# Designing a minibinder against an Oscillospiraceae magnesium transporter

Target (possibly one domain of the transporter): MVNEQKILEIIEKRRKAHPQDPQKEKLFWFPLRDALGDNEQDALFYLNNIDDDKAVFFSEIYEDVIERFPSNEMENIFKDIIDRAREYMITNDVFE

Starting binder: SADERRRAKAERAAAILREEMGPDFAREEAERIRDADGEELEAVVQRALHDLARGVMMSDDPGEVHIHLRGYHRAERRILRLLLQ

Folding the sequences together gives this model.
Amino acid sequence: MVNEQKILEIIEKRRKAHPQDPQKEKLFWFPLRDALGDNEQDALFYLNNIDDDKAVFFSEIYEDVIERFPSNEMENIFKDIIDRAREYMITNDVFE
Amino acid sequence: SADERRRAKAERAAAILREEMGPDFAREEAERIRDADGEELEAVVQRALHDLARGVMMSDDPGEVHIHLRGYHRAERRILRLLLQ
């Protein structure tokens, strides 16, 4: 079962952290992956319904999610997530 | 010595970038990290990774974005782990 409250907590802390915080994996990437739970269909449903802002953060954990849920459906969702994250970052000047 | 350990980390971080991103895509960033003499390595690495992430996400070819982004995150993970050692 996806822990949506935990996802929101992690993302809020991530927004405040240095973009290349050396502890990103421990503090953000693993907890975010784990918050998706262990059921692929629940994770797919959640990831299909995130907004573009969240796509930025989930794009960072692509490898971790694909390792846990190695399916064509998950690959296809992450292609969309990466495209949305890219467009969001370009539109909002995230890399200035 | 501390300088020798820092240089070894810098060389290792640069090698990781070349390994995960290919010999050409991140060459400038890898050289910047390798040549970070006199500057704090963590700060140089963080700037280089930031610039590289921008280069990956601003690429004109969407297919290359997906490939390079996967390489970037693998490199970033390994390099950040190295900095914590």

No binding was measured; every structure and outcome here is a computational prediction.

## 1. L84Y

The parent, meaning the best design so far, is the starting binder. Its L84, on helix 4, packs against target P22. After L84Y, how well does it bind?

Result: Probably less well than before. Y84 still touches P22, but binder E42 loses that proline and binder Q46 stops packing against target H18 and Q20. The larger ring may push the neighbouring helix off this target loop.

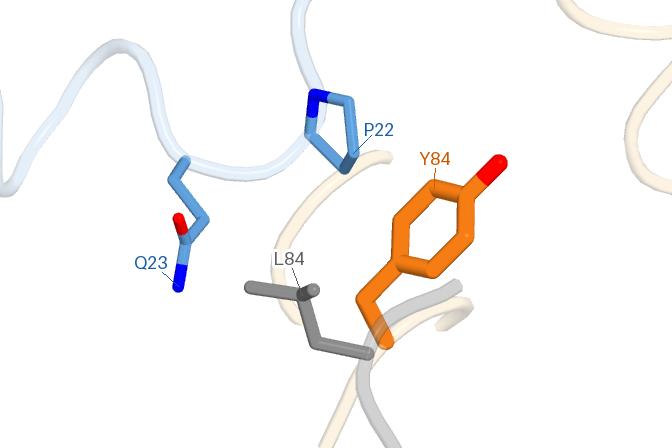
L84Y beside target P22 and Q23, with the old side chain gray, the new one orange and target residues blue. Each close-up shows one of several predicted models, with close polar atoms joined by dashes; the discussion ignores those that don't recur across predictions.

## 2. R70Q+L84V

On binder helix 4, R70 lies against target Y62 and forms a salt bridge with target E63, while L84 touches target P22. Should R70Q+L84V go into an affinity-maturation round?

Result: No; it is predicted to undermine binding. The mutant has no reliable docked structure. Glutamine removes a charge and valine shortens a hydrophobic side chain, so either could be responsible.

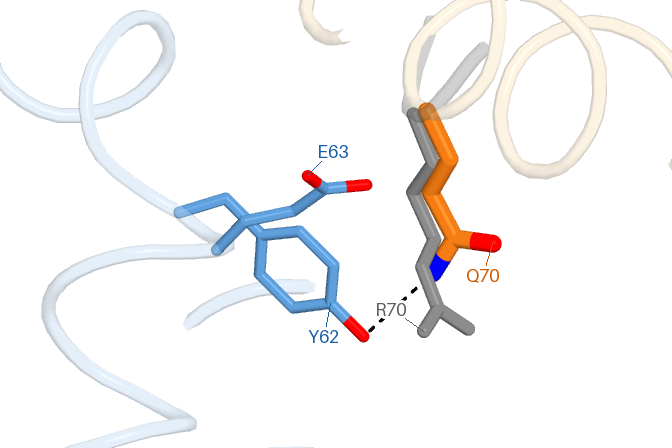
R70Q with target Y62 and E63.

## 3. E42L

E42, on binder helix 3, rests against target P22. Would you expect E42L to destabilise the complex?

Result: No, the complex is likely stabilised. L42 touches the same proline, whose nonpolar ring probably suits leucine better than a charged carboxylate. This mutant becomes the parent.

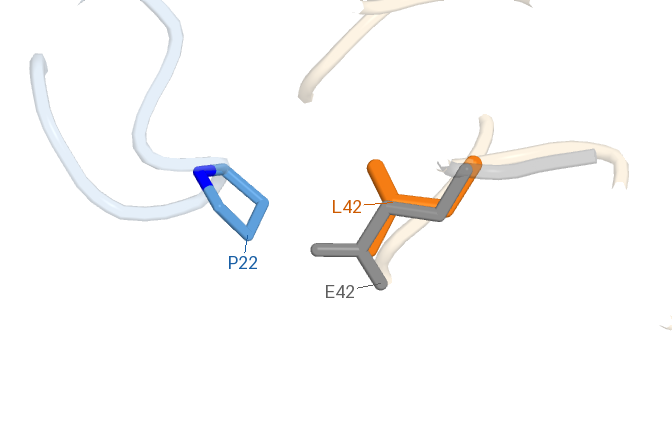
E42L with target P22.

## 4. H73N

H73, midway along binder helix 4, packs against target E60. Does H73N strengthen or weaken the complex?

Result: It is predicted to weaken it greatly, leaving no dependable binding mode. Asparagine is smaller and favours helices less, so it may fail to fill the space the histidine ring occupies.

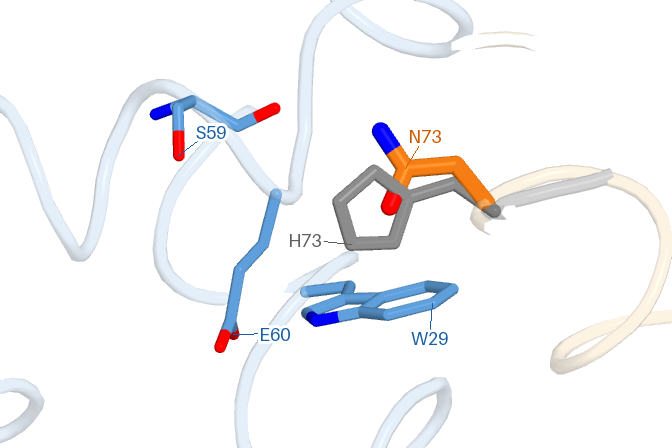
H73N laid onto the parent's pose, with target W29, S59 and E60.

## 5. L42F+E76D+L84V

Binder L42 touches target P22, and binder L84 touches P22 and Q23. Binder E76, on helix 4, packs against target K24 and W29 and pairs with the lysine's charge. Which way does L42F+E76D+L84V move binding?

Result: Sharply downward, in the prediction, with no trustworthy placement on the target. Aspartate keeps the charge but may not reach K24, and both residues beside P22 change shape. These effects cannot be separated.

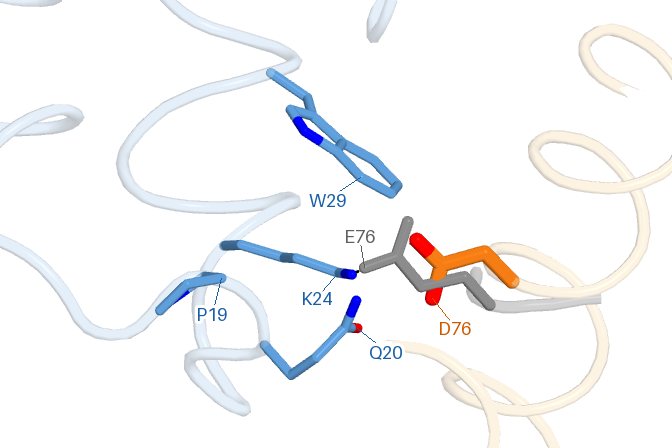
E76D with target P19, Q20, K24 and W29.

## 6. H50I+A53D+M57V

H50, A53 and M57, on binder helix 3, all touch target F95. M57 also packs against target R86 and M89, and its backbone hydrogen-bonds to R86. After H50I+A53D+M57V, how well does the binder bind?

Result: Probably better than before. I50 lies against target P19 and Q20, while D53 stays on F95. V57 keeps the backbone bond and packs against target M89, I90 and F95, a hydrophobic patch that may suit compact valine. Binder E76 also gains a hydrogen bond to Q20. No single change can be credited, and all three enter the parent.

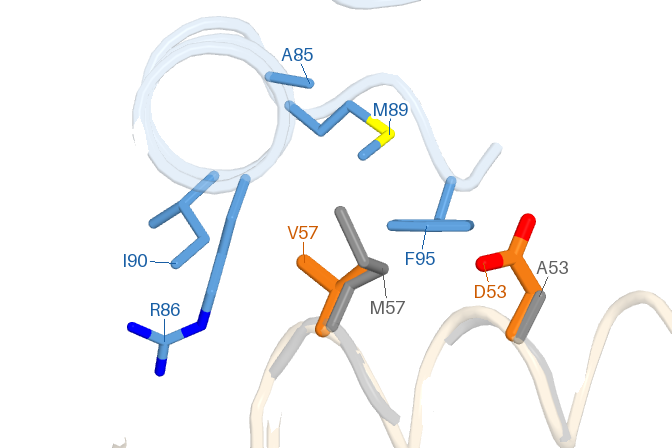
M57V and A53D with target A85, R86, M89, I90 and F95.

## 7. I50Q+D53K

Binder I50 now touches target P19 and Q20, and binder D53 touches target F95. Should I50Q+D53K go into affinity maturation?

Result: Yes; it is predicted to boost binding. Q50 hydrogen-bonds to Q20. K53 forms a salt bridge with target E60 and a hydrogen bond to the backbone of target E96. Binder R54 gains a salt bridge with target D93, and binder R70 takes over from L69 in packing against target I82. Lysine plausibly suits these acidic surroundings better than aspartate, though its contribution is not isolated. Both changes are kept.

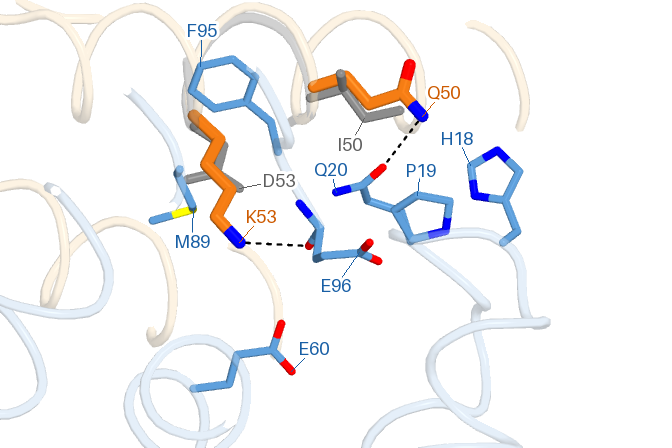
I50Q and D53K with target residues including P19, Q20, E60, F95 and E96.

## 8. V65I+H66Q+H73A

On binder helix 4, V65 touches target R86 and H73 touches target E60. H66 packs against target K79 and I82 and hydrogen-bonds to target D83. Would you expect V65I+H66Q+H73A to destabilise the complex?

Result: Yes, it is likely destabilised severely, and the docking becomes uncertain. Removing the ring at 73 is a reasonable suspect given H73N, but the other changes may contribute.

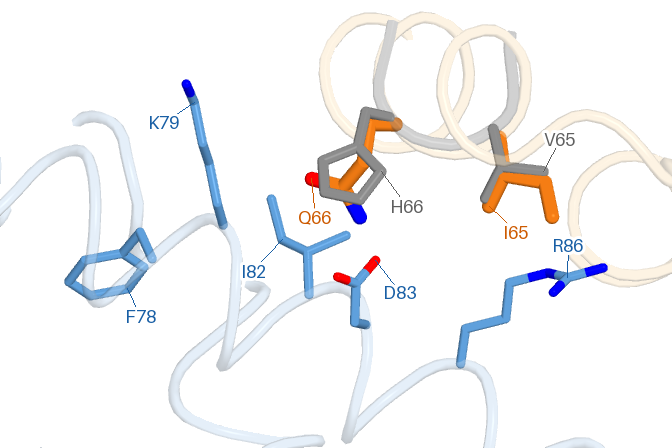
H66Q and V65I laid onto the parent's pose, with target F78, K79, I82, D83 and R86.

## 9. H66F+R81Y

Binder H66 sits against target K79 and I82 and hydrogen-bonds to target D83. Further along helix 4, binder R81 forms a salt bridge with target E25. Does H66F+R81Y strengthen or weaken the complex?

Result: It weakens the modelled complex drastically, and no convincing arrangement emerges. Phenylalanine cannot donate the hydrogen bond, and tyrosine lacks the positive charge. Either loss could matter.

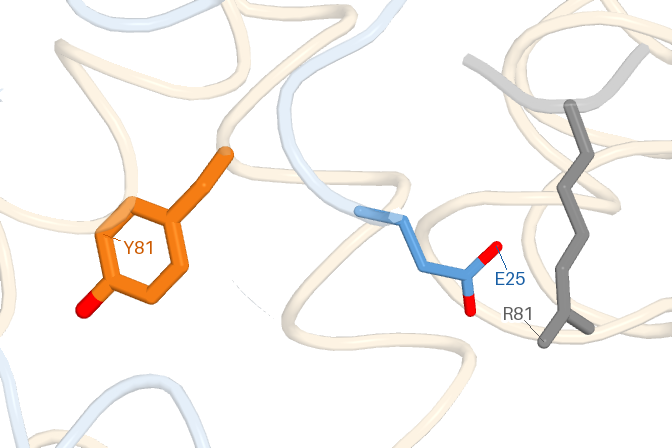
R81Y laid onto the parent's pose, with target E25.

## 10. L69Y+L80F

On binder helix 4, L69 only grazes target I82, while L80 packs against target P22 and K24. In which direction does L69Y+L80F shift binding?

Result: Upward: predicted binding improves. Y69 hydrogen-bonds to target S59 and packs against it and target I82, R86 and M89, apparently filling space that leucine leaves empty. F80 lies against target Q20 and P22, and binder H73 gains target W29. The improvement comes even though binder L49 and Q50 lose their hold on Q20 and binder K53 loses its salt bridge with target E60. The rings share the credit, and both join the parent.

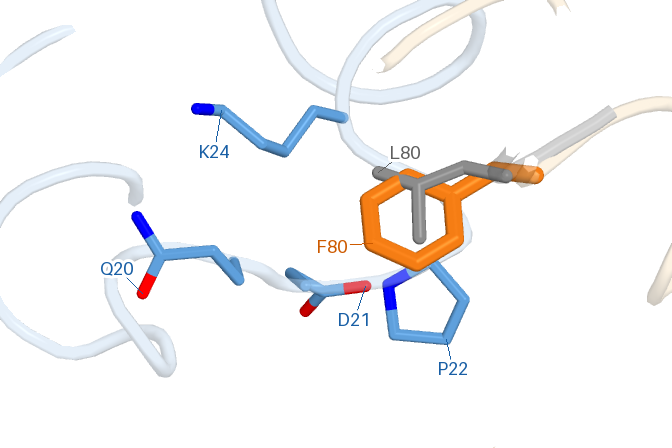
L80F with target Q20, D21, P22 and K24.

## 11. K53N+L84V

Binder K53 hydrogen-bonds to the backbone of target E96, and binder L84 rests on target P22. After K53N+L84V, how well does the binder bind?

Result: Probably far less well, with no credible bound structure. Asparagine may be too short to reach E96. However, this is the third mutant containing L84V to lose its placement, which casts suspicion on valine without isolating it.

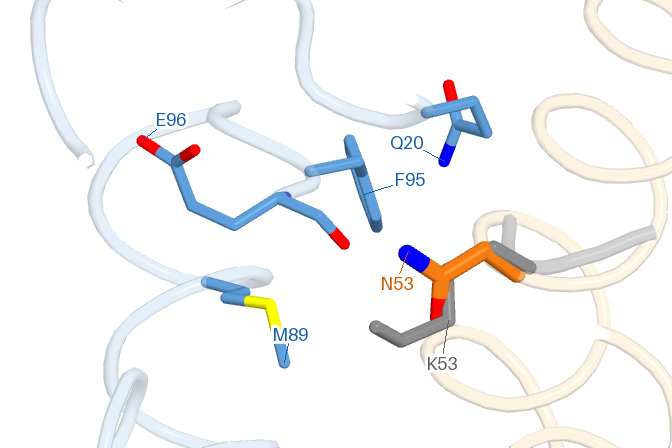
K53N laid onto the parent's pose, with target Q20, M89, F95 and E96.

## 12. V65G

V65, early in binder helix 4, packs against target R86. Should V65G go into affinity maturation?

Result: It is optional; predicted binding is about the same. G65 hardly reaches R86, so the valine contact probably adds little, perhaps because binder V57 and Y69 also engage that arginine. The parent keeps V65.

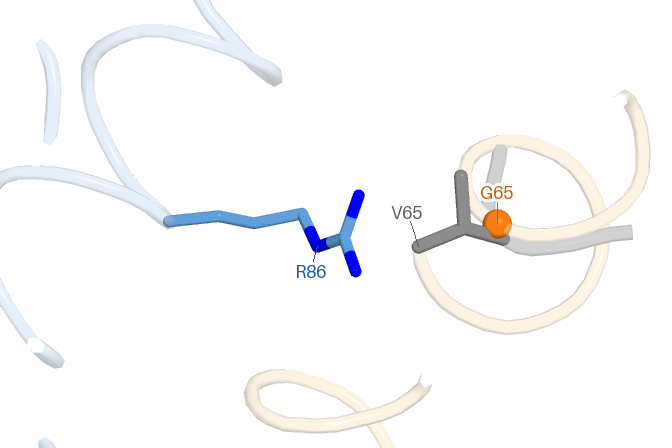
V65G with target R86.

## 13. V56I+Y72F+R77N

Binder V56, on helix 3, brushes target R86. On helix 4, binder Y72 hydrogen-bonds to target Q20, while binder R77 packs against target E25 and W29 and forms salt bridges with E25 and target D64. Would you expect V56I+Y72F+R77N to destabilise the complex?

Result: Yes, it is likely destabilised a great deal. Neither I56 nor F72 makes a lasting target contact. N77 keeps the packing and hydrogen-bonds to E25, but the salt bridges are gone. Binder Y69 also stops packing against R86, as does binder E76 against target K24. New salt bridges from binder K53 to target E60 and binder R70 to target E63 do not compensate. The missing arginine charge and tyrosine hydroxyl are both plausible causes.

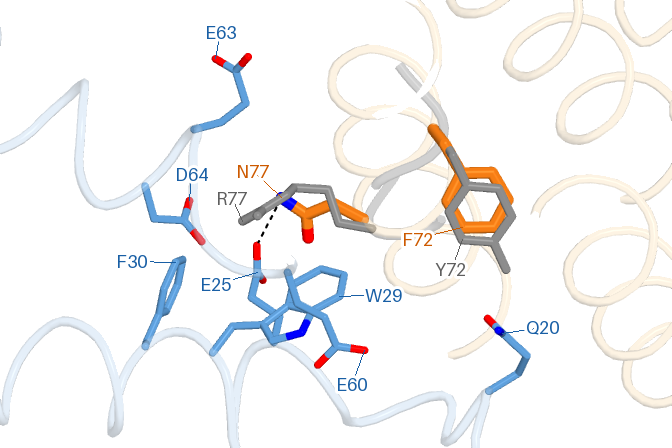
R77N and Y72F with target residues including Q20, E25, W29 and D64.

## 14. E76Y+R77Y

Binder E76 pairs with target K24, and binder R77 with target E25 and D64. Both also lie against target W29. Does E76Y+R77Y strengthen or weaken the complex?

Result: It is expected to weaken it severely, and the binder's position is unresolved. Adjacent tyrosines remove the complementary charges and may crowd W29, though their separate effects are unknown.

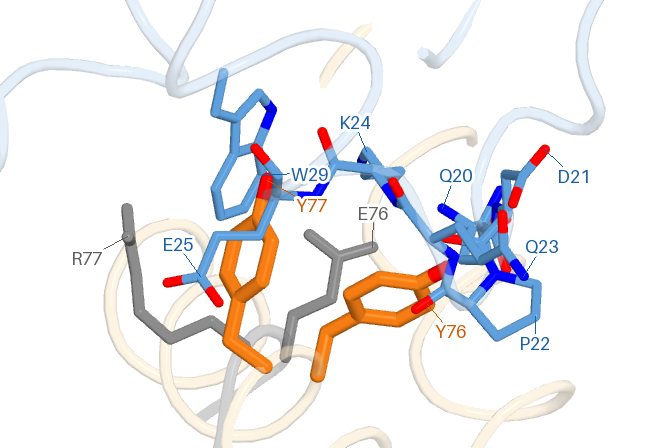
R77Y and E76Y laid onto the parent's pose, with target residues including Q20, K24, E25 and W29.

## 15. F80E

Binder F80 packs against target Q20 and P22. Which way does F80E move binding?

Result: Steeply downward, according to the model. E80 still touches P22 but loses Q20. It forms a salt bridge with target K24, and binder K53 regains target E60. Since both leucine and phenylalanine serve at 80, hydrophobic cover of this loop seems to be worth more than added charge pairs.

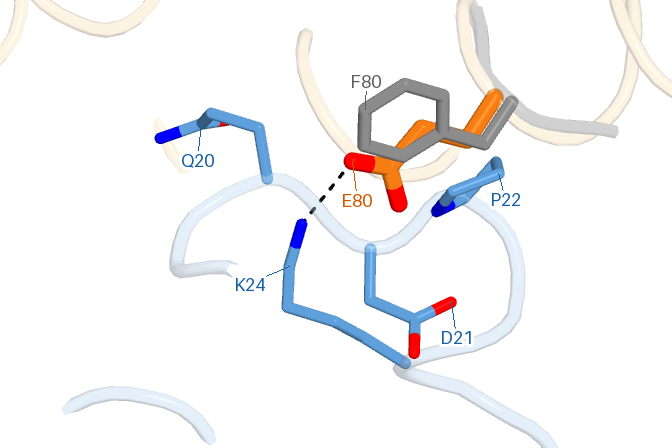
F80E with target Q20, D21, P22 and K24.

## 16. R70Q

In the current parent, binder R70 hydrogen-bonds to target Y62 and packs against Y62 and target I82. After R70Q, how well does the binder bind?

Result: Probably about as well as before. Q70 loses the hydrogen bond but keeps the packing, which may be what matters here. Binder L84 gains target Q23, and binder H66 loses target K79. This points towards L84V as the problem in mutant 2, although R70 has a salt bridge in that earlier parent. The parent keeps R70.

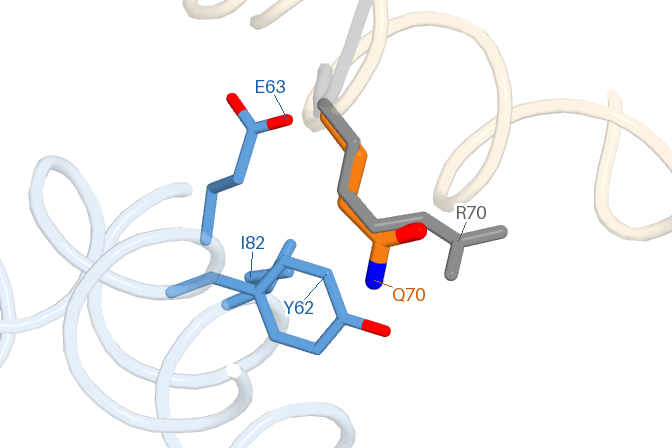
R70Q with target Y62, E63 and I82.

## The best design

Mutant 10 is the best overall, with a confidently modelled interface and far better predicted binding than the start. It carries E42L+H50Q+A53K+M57V+L69Y+L80F.

Final binder: SADERRRAKAERAAAILREEMGPDFAREEAERIRDADGEELLAVVQRALQDLKRGVVMSDDPGEVHIHYRGYHRAERRIFRLLLQ

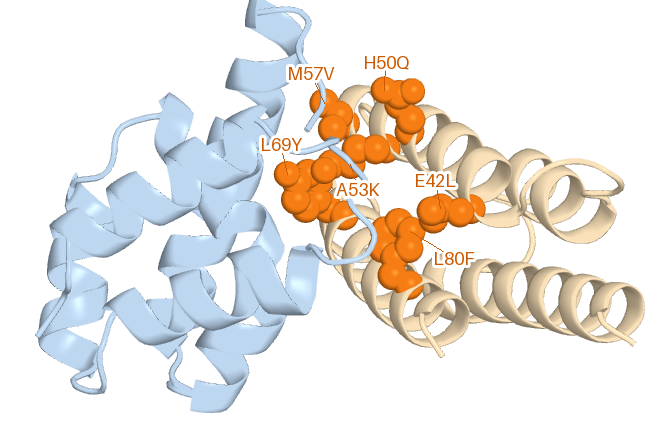
The final complex, with the target pale blue, the binder pale orange and side chains that differ from the start as orange spheres.

## What this target wants

The predictions favour nonpolar side chains around target P22, with leucine at binder 42 and 84 and phenylalanine at 80. They disfavour glutamate at 42 or 80, tyrosine at 84 and possibly valine there.

Along binder helix 4, they favour histidine at 73, against target W29 and E60, where asparagine is very costly. Evidence from combined changes also supports keeping long charged side chains: E76 for target K24, R77 for target E25 and D64, and R81 for E25. Shortening these or making them aromatic looks risky. The same kind of evidence supports hydrogen-bonding rings at binder 66 and 72, facing target D83 and Q20 respectively.

Around target I82, R86, M89, I90 and F95, the favoured combination has binder Y69 filling space and binder V57 on the hydrophobic patch, with binder K53 reaching the target E96 backbone. Each arrives alongside other changes. Binder 65 tolerates glycine and 70 tolerates glutamine. Overall, the predictions favour preserving packing and established charge pairs over trading them for new salt bridges.